# Side-chain edits in a minibinder against a desulfoferrodoxin homolog

The target is the desulfoferrodoxin homolog from Methanothermobacter thermautotrophicus.

Target sequence: MTETNQIFRCNVCGNIVEVLNPGAGQLVCCNQPMELLVARRTDVGPEKHVPVVEETGTGIRVKVGEVPHPMEENHHIQWIEVIAGDMVYRKDLNPGDNPEAEFPVEMASDFMVRIYCNIHGLWY

Starting binder sequence: GKYEAKNPEDQFLFLMNRLMQAKKKASPKEKKDIEKLMDQLEKIHKKYVGDSAKSAEFRKELNDAYDKFVKENPSIEYLKLFQ

Folding the sequences together gives this model.
């Protein structure tokens, strides 16, 4: 059974999916159940993954993290996601980009942030 | 006003974001109190994560803990924006 906005990963092939519509079934890839990614908050090691949100004149800026995370080909933040009301915003990032993005979301509103590191998984 | 997320996992993340922003402008005592609530919400999250059969219980425990905290800490300015 799945829920809207859950993120699952295949640990064999690396496929990542986000659930748009929840269902009673089990997600399977490469002949095994996909792993439900659970966002975590406690940083380990020298990289900072917990996103920092700043107010801008037109919305918010999300930075990953308190100190910029590496943005190398084999180790980088792949995307930043903001969910606000009925909107899902996702900014895909590439190696060499700054690990940050701006979104048209009011700071004093209900929203959530998640980021994905290709090595260290999902964070909030 | 209250936003009710589509599922209790999202509700958890909304509340945690609200608390993280509140910490930025909080006094040292308020930061410590906010961090205790965040720890409490994380324990609730671990108890229910992945268990959609208990979605109502998960949401209720999150909201009860948060609502109690807000009621007991009316001076935390950032949280007043969501009342």
């Amino acid at each position: 059974m799945t829920e809207t906005n859950q993120i699952f990963r295949c640990n064999v092939c690396g496929n990542i999916v986000e659930v748009l519509n929840p269902g009673a079934g089990q997600l399977v890839c490469c002949n095994q159940p996909m792993e439900l990614l659970v966002a975590r908050r406690t940083d380990v090691g020298p990289e900072k993954h917990v996103p920092v949100v700043e107010e801008t004149g037109t919305g918010i800026r999300v930075k990953v993290g308190e100190v910029p995370h590496p943005m190398e080909e084999n180790h980088h933040i792949q995307w930043i996601e903001v969910i606000a009301g009925d909107m899902v915003y996702r900014k895909d990032l590439n190696p060499g980009d700054n690990p940050e993005a701006e979104f048209p979301v009011e700071m004093a509103s209900d929203f959530m942030v998640r980021i994905y590191c290709n090595i260290h998984g999902l964070w909030y | 006003g209250k936003y009710e997320a589509k599922n209790p996992e999202d509700q958890f993340l909304f509340l945690m974001n609200r608390l993280m922003q509140a910490k930025k402008k909080a006094s040292p005592k308020e930061k410590k109190d906010i961090e205790k609530l965040m720890d409490q919400l994380e324990k609730i999250h671990k108890k229910y994560v992945g268990d959609s059969a208990k979605s109502a219980e998960f949401r209720k425990e999150l909201n009860d803990a948060y609502d109690k905290f807000v009621k007991e800490n009316p001076s935390i300015e950032y949280l007043k924006l969501f009342q």

Every structure and binding outcome described here is a computational prediction, not a measurement.

## The first helix and its flanking contacts

With Asp10Thr, Leu15Gln and Leu37Gln, the binder likely ranks alongside the starting design, which remains the reference, meaning the best design so far. In the binder's first helix, Asp10 hydrogen-bonds to target Asn5 and rests against target Met112, whereas threonine only grazes Met112. Binder positions 15 and 37 make no lasting target contact in either form. New hydrogen bonds from binder Gly1 and Ser52 may offset the loss.

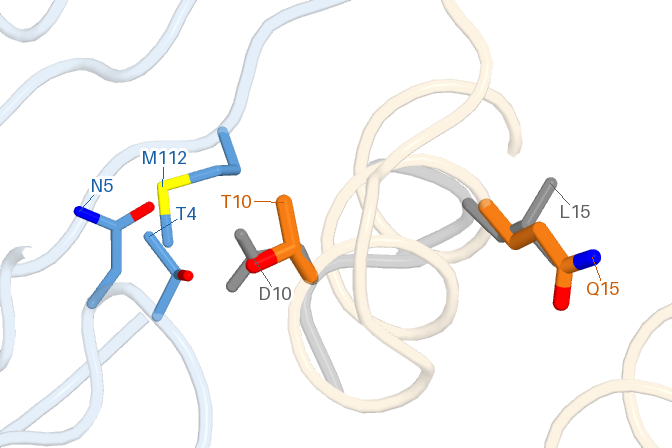
Asp10Thr and Leu15Gln, with old side chains in gray, new ones in orange, and target Thr4, Asn5 and Met112 in blue. Here and below, any dashes link polar atoms that lie close in one sampled model; a bond that most other predictions lack is treated as absent in the text.

If Phe14Ile, Met38Glu and Phe82Gln go ahead, the reference is predicted to be slightly outperformed. Binder Ile14 keeps phenylalanine's contacts with target Asp110, Phe111 and Met112 but loses Ile83. In the second helix, Glu38 forms a salt bridge with target Arg41, which methionine only brushed. In the fourth, Gln82 trades contact along target Ala108 to Asp110 for a hydrogen bond to the Ala108 backbone. This trial cannot apportion credit, and all three edits carry forward.

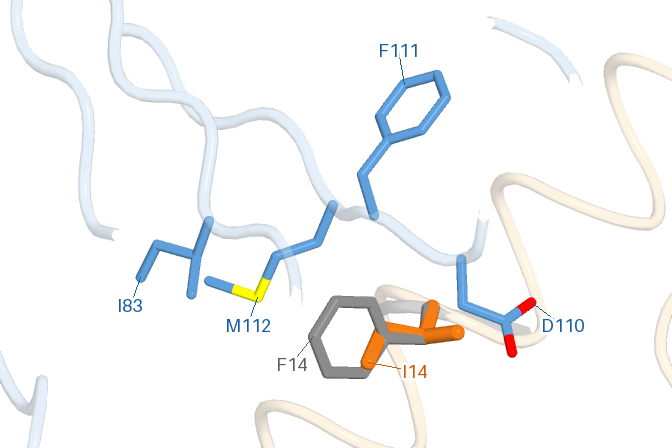
Phe14Ile with target Ile83, Asp110, Phe111 and Met112.

As for Asp10Val with Ile14Arg, the binder is expected to bind about as well as before, so the reference stands. Valine gives up target Asn5 and Met112 and leans on Ile83 instead. Arginine also leaves Met112 but pairs its positive charge with target Asp110, while binder Tyr3 loses its hold on target Gly85 and Asp110. The gains and losses plausibly cancel.

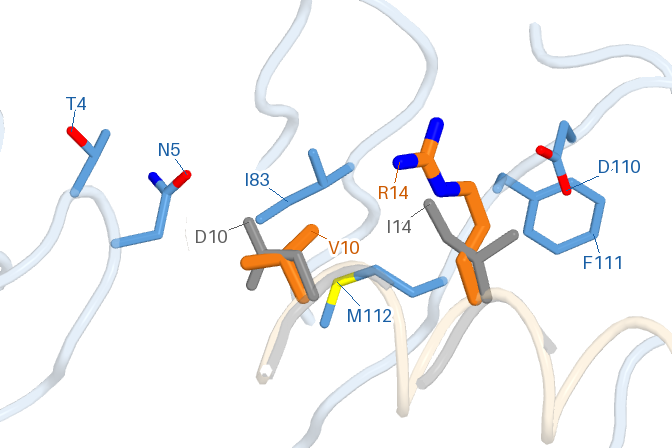
Ile14Arg and Asp10Val with target Asn5, Ile83, Asp110, Phe111 and Met112.

With Asp10Thr, Ile14Phe and Glu38Met, predicted affinity falls, and the edits are dropped. Threonine loses the hydrogen bond to target Asn5, and uncharged methionine cannot keep the salt bridge to target Arg41. Phenylalanine reaches target Ile83 but leaves Asp110. The missing polar links may contribute, although the trial does not separate them from the change at binder position 14.

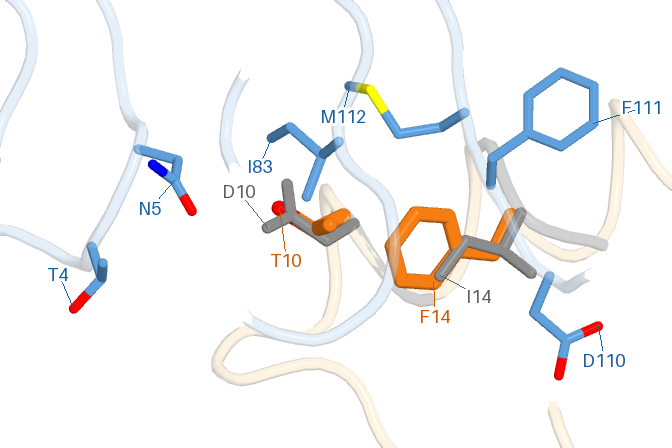
Ile14Phe and Asp10Thr with target Asn5, Ile83, Asp110, Phe111 and Met112.

By the model's reckoning, the variant with Asp10Lys, Glu42Tyr and Val49Phe is a far weaker binder than the reference. Lysine reverses the charge of the residue that bonds to target Asn5. Aromatic rings replace binder Glu42, which skims target Tyr124, and binder Val49, a loop residue lying against target Val38. The variant has no reliable placement on the target, so contacts cannot identify the cause.

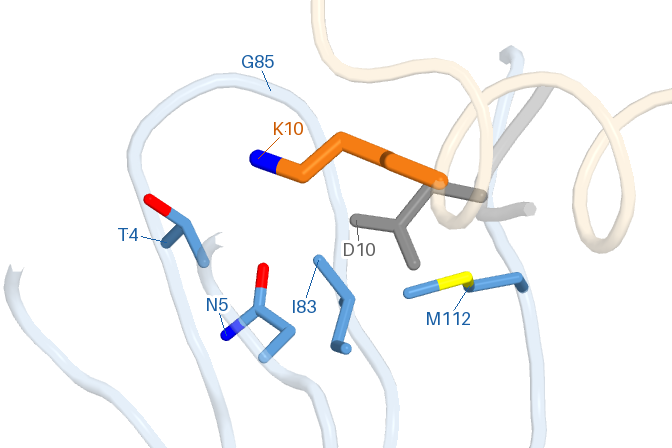
Asp10Lys with target Thr4, Asn5, Ile83, Gly85 and Met112.

The computed effect of Asp10Leu alone is neutral for binding, and aspartate stays. Leucine touches target Asn5 without hydrogen-bonding to it. Elsewhere, binder Glu42 gains a salt bridge to target Arg41 and the backbone of binder Gln83 bonds to target Asp110, while binder Tyr3 loses contacts. The bond to Asn5 thus appears dispensable, at least when other contacts form.

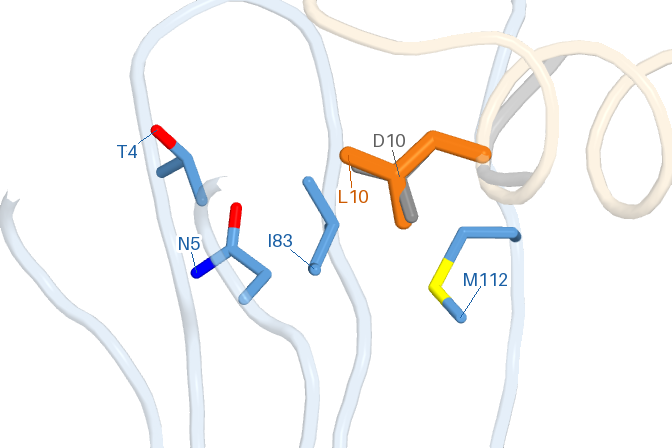
Asp10Leu with target Thr4, Asn5, Ile83 and Met112.

## The surface around target Met112 and its borders

With Leu13Trp, the binder likely ranks far below the reference. Leu13, in the binder's first helix, nestles among target Met112, Arg114 and Tyr124. Tryptophan keeps Met112 and Tyr124 but exchanges Arg114 for target Arg41, and the binder shifts on the target. The large indole ring probably does not fit the original arrangement, and new polar contacts from binder Asp10 do not make up for it.

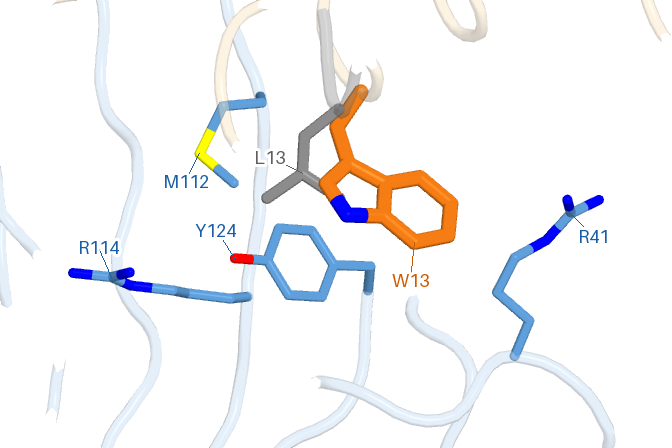
Leu13Trp with target Arg41, Met112, Arg114 and Tyr124.

If Tyr3Arg and Asn7Leu go ahead, the reference is predicted to remain by far the better binder. Both lie in the binder's opening loop. Tyrosine lies against target Gly85 and Asp110 and bonds to the Gly85 backbone, whereas arginine forms a salt bridge with target Asp86. Leucine stays beside target Glu3 and Thr4 but cannot reproduce asparagine's hydrogen bond to the Thr4 backbone. Either edit, or both, could be responsible.

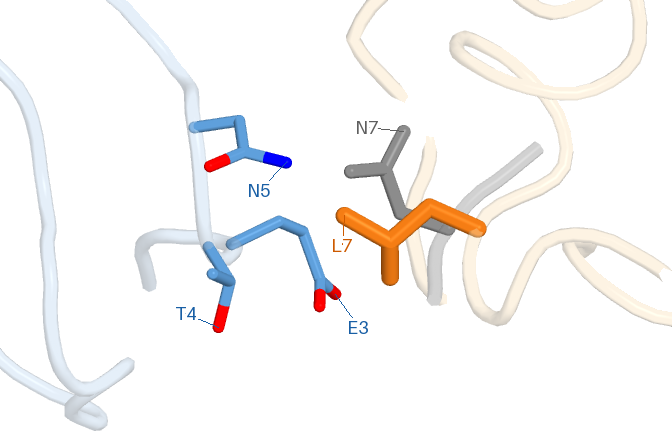
Asn7Leu with target Glu3, Thr4 and Asn5.

As for Ile14Trp, the modelled binder ends up binding far worse. Tryptophan retains target Asp110 and Phe111 but loses Met112, a natural hydrophobic partner for isoleucine. One helical turn away, binder Asp10 leaves target Asn5 for a salt bridge with target Arg114. This suggests that the bulky ring disturbs the seating of the helix.

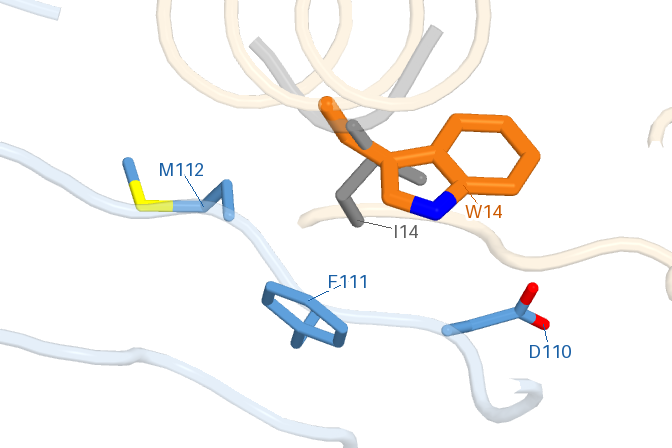
Ile14Trp with target Asp110, Phe111 and Met112.

With His45Leu, predicted affinity falls sharply. Histidine, in the binder's second helix, only skims target Val38 and Ala39, and leucine skims Val38 alone, a difference too small to explain the result. The effect may be indirect: binder Glu38 loses its salt bridge to target Arg41, and like charges approach each other, binder Lys23 near Arg41 and binder Glu9 near target Glu3.

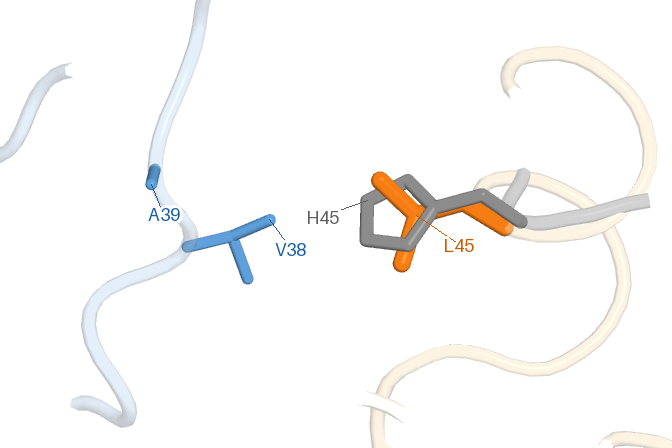
His45Leu with target Val38 and Ala39.

By the model's reckoning, the Asn17Gln variant is a much weaker binder than the reference. Asn17, in the binder's first helix, sits against target Phe111 and hydrogen-bonds to its backbone. Glutamine offers the same amide one methylene farther out, and no trustworthy bound arrangement emerges. A backbone partner has little freedom to adjust, so side-chain length probably matters here.

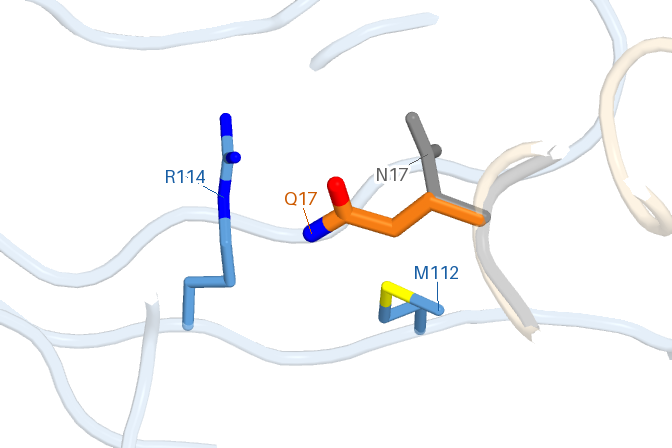
Asn17Gln, with the old binder laid onto the new pose, beside target Met112 and Arg114.

The computed effect of Ile14Phe alone is unfavorable for binding. The restored phenylalanine touches only target Asp110, losing Phe111 and Met112, and binder Asp10 again switches from target Asn5 to Arg114. This reversal isolates a benefit of isoleucine in the current reference. The penalty is milder than with tryptophan, consistent with a site that tolerates aromatic side chains less as they grow.

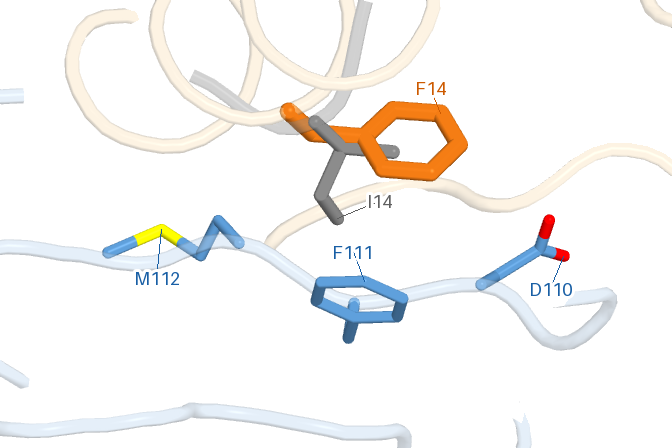
Ile14Phe with target Asp110, Phe111 and Met112.

With Leu13Ile, the binder likely ranks below the reference. Isoleucine holds target Met112 and Tyr124 but loses Arg114. Binder Asn17 moves its hydrogen bond from the backbone of target Phe111 to that of Val113, and binder Glu38 loses its salt bridge. Because the two side chains are isomers, the cost probably comes from shape, with isoleucine branching closer to the helix backbone.

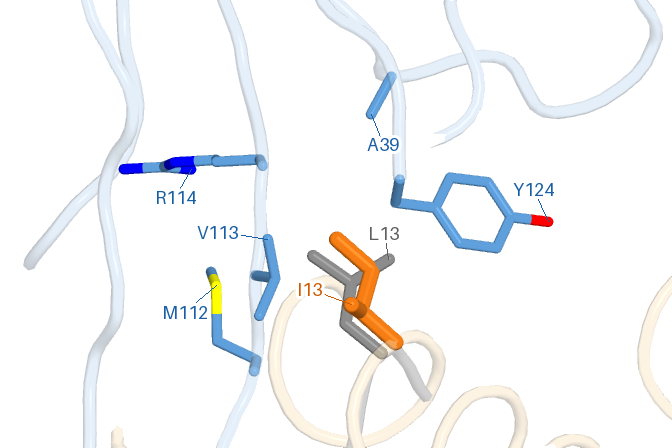
Leu13Ile with target Met112, Val113, Arg114 and Tyr124.

## The target loops around Asp110, Ala39 and Thr4

If Gln82Phe goes ahead, the reference is predicted to be outperformed, and this variant replaces it. Restoring the starting residue gives up the hydrogen bond to the backbone of target Ala108 and lays a ring against target Ser109 and Asp110. A broad ring seems to suit this loop better than a flexible amide that water can also satisfy. The earlier gain therefore probably came despite Phe82Gln.

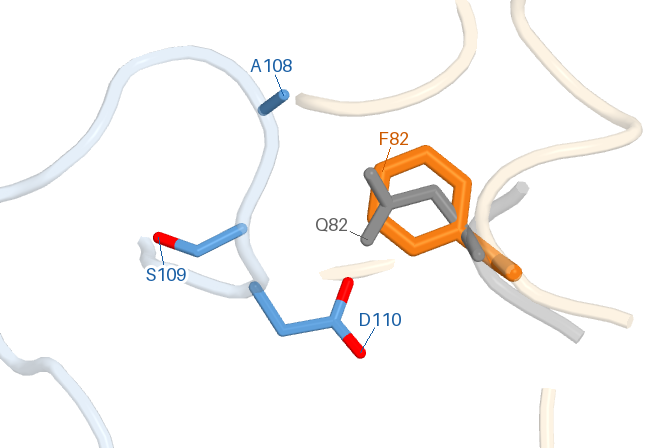
Gln82Phe with target Ala108, Ser109 and Asp110.

As for Asp10Phe, His45Phe and Phe82Tyr together, the binder is expected to bind far worse. Binder Phe10 spreads over target Asn5, Ile83, Met112 and Arg114 without the hydrogen bond, and binder Phe45 settles against target Val38. Binder Tyr82 keeps target Asp110 but loses Ser109, while binder Tyr78 loses its bond to the backbone of target Met107. Wider contact is evidently no guarantee of improvement, though no single edit can be blamed.

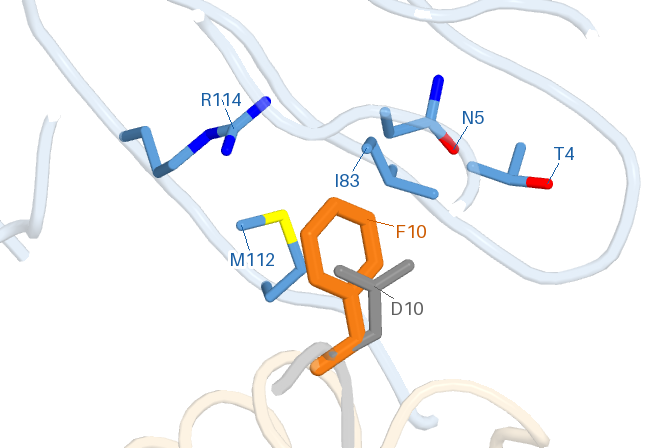
Asp10Phe with target Asn5, Ile83, Met112 and Arg114.

With Asn7Ser and His45Arg, predicted affinity rises, and both edits enter the reference. Serine stays against target Glu3 but drops the bond to the backbone of target Thr4, a residue that binder Lys6 now touches. Arginine hydrogen-bonds to the backbone of target Ala39, which histidine hardly reached. A long hydrogen-bond donor may suit this position, as neither leucine nor phenylalanine can make that bond, but the two edits are not tested separately.

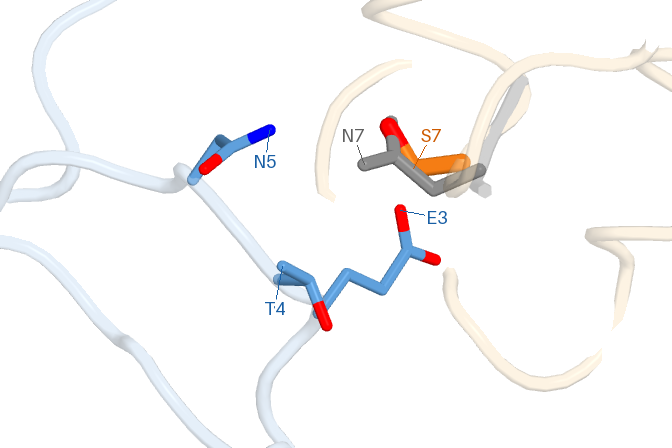
Asn7Ser with target Glu3, Thr4 and Asn5.

By the model's reckoning, the variant with Arg18Tyr and Tyr78Leu is a weaker binder than the new reference. Binder Arg18, in the first helix, forms a salt bridge with target Asp110, and binder Tyr78, in the fourth, bonds to the backbone of target Met107. Neither replacement keeps a stable contact, and binder Phe82 loses target Ala108 and Ser109. Together, the edits appear to loosen the grip on this loop.

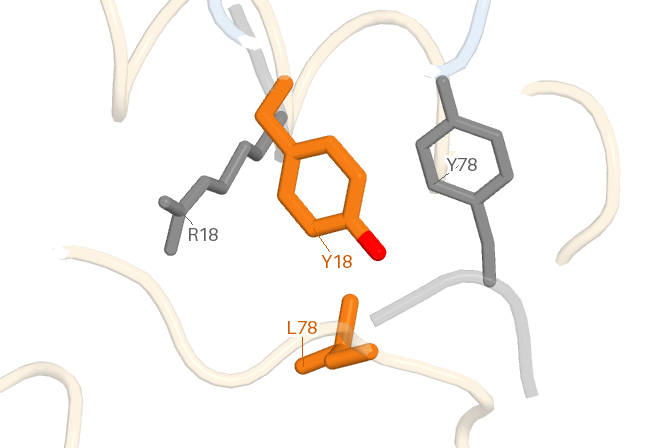
Tyr78Leu and Arg18Tyr, with the old binder laid onto the new pose and no target residue near enough to draw.

The computed effect of Asp10Gln, Arg18Lys and Gly50Ser is unfavorable for binding, and none is kept. Glutamine preserves aspartate's contacts and adds a bond to the backbone of target Thr4, lysine maintains the salt bridge to target Asp110, and serine loses only a glancing contact with target Leu36. These local changes do not explain the decline. The separation of binder Ser52 from target Met1, and of binder Tyr3 from target Asp110, may contribute.

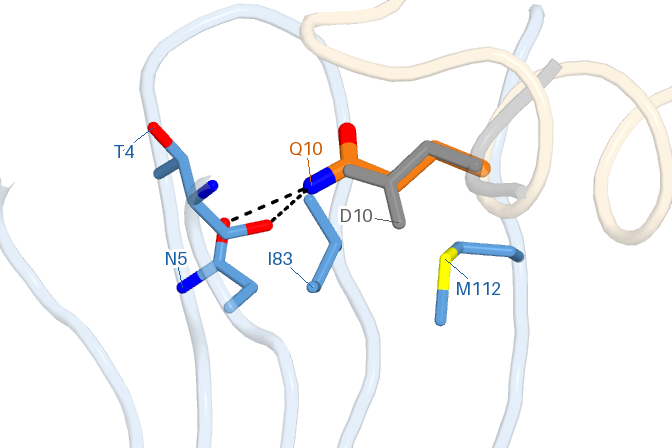
Asp10Gln with target Thr4, Asn5, Ile83 and Met112.

## The interface as a whole

The best design carries Asn7Ser, Phe14Ile, Met38Glu and His45Arg. It is predicted to bind far better than the starting design, and its interface is modelled with confidence.

Final binder sequence: GKYEAKSPEDQFLILMNRLMQAKKKASPKEKKDIEKLEDQLEKIRKKYVGDSAKSAEFRKELNDAYDKFVKENPSIEYLKLFQ

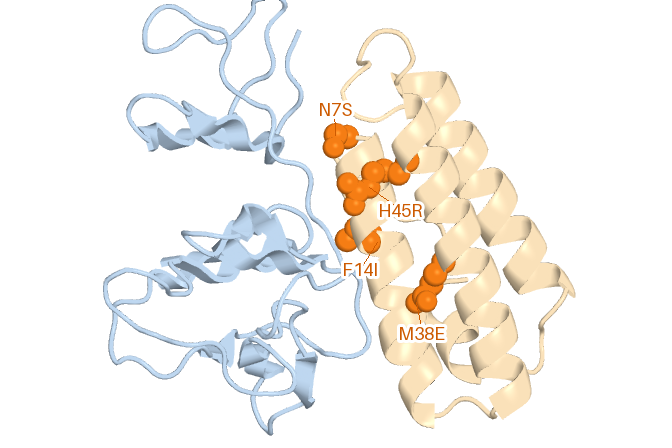
The final complex, with the target in pale blue, the binder in pale orange, and side chains that differ from the start as orange spheres.

The predictions favor a first helix fitted closely to the target surface formed by Phe111, Met112, Arg114 and Tyr124. Single edits give the clearest evidence, supporting leucine at binder position 13, isoleucine over aromatic residues at 14, and the short amide of asparagine at 17. Binder position 10 is more permissive: aspartate bonds to target Asn5, but leucine does about as well.

Along the target loop from Met107 to Asp110, the predictions favor phenylalanine over glutamine at binder position 82. Combined edits suggest, less firmly, keeping a positive charge at 18 and tyrosine at 3 and 78. They also support arginine at 45, reaching the backbone of target Ala39, together with serine at 7. Binder Glu38 can pair with target Arg41, although that salt bridge is not among the final design's contacts.

The changes to avoid, by these predictions, are tryptophan at binder position 13 or 14, leucine at 45, and even the seemingly conservative Leu13Ile and Asn17Gln. At the center of this interface, side-chain shape and reach appear to matter as much as chemical class.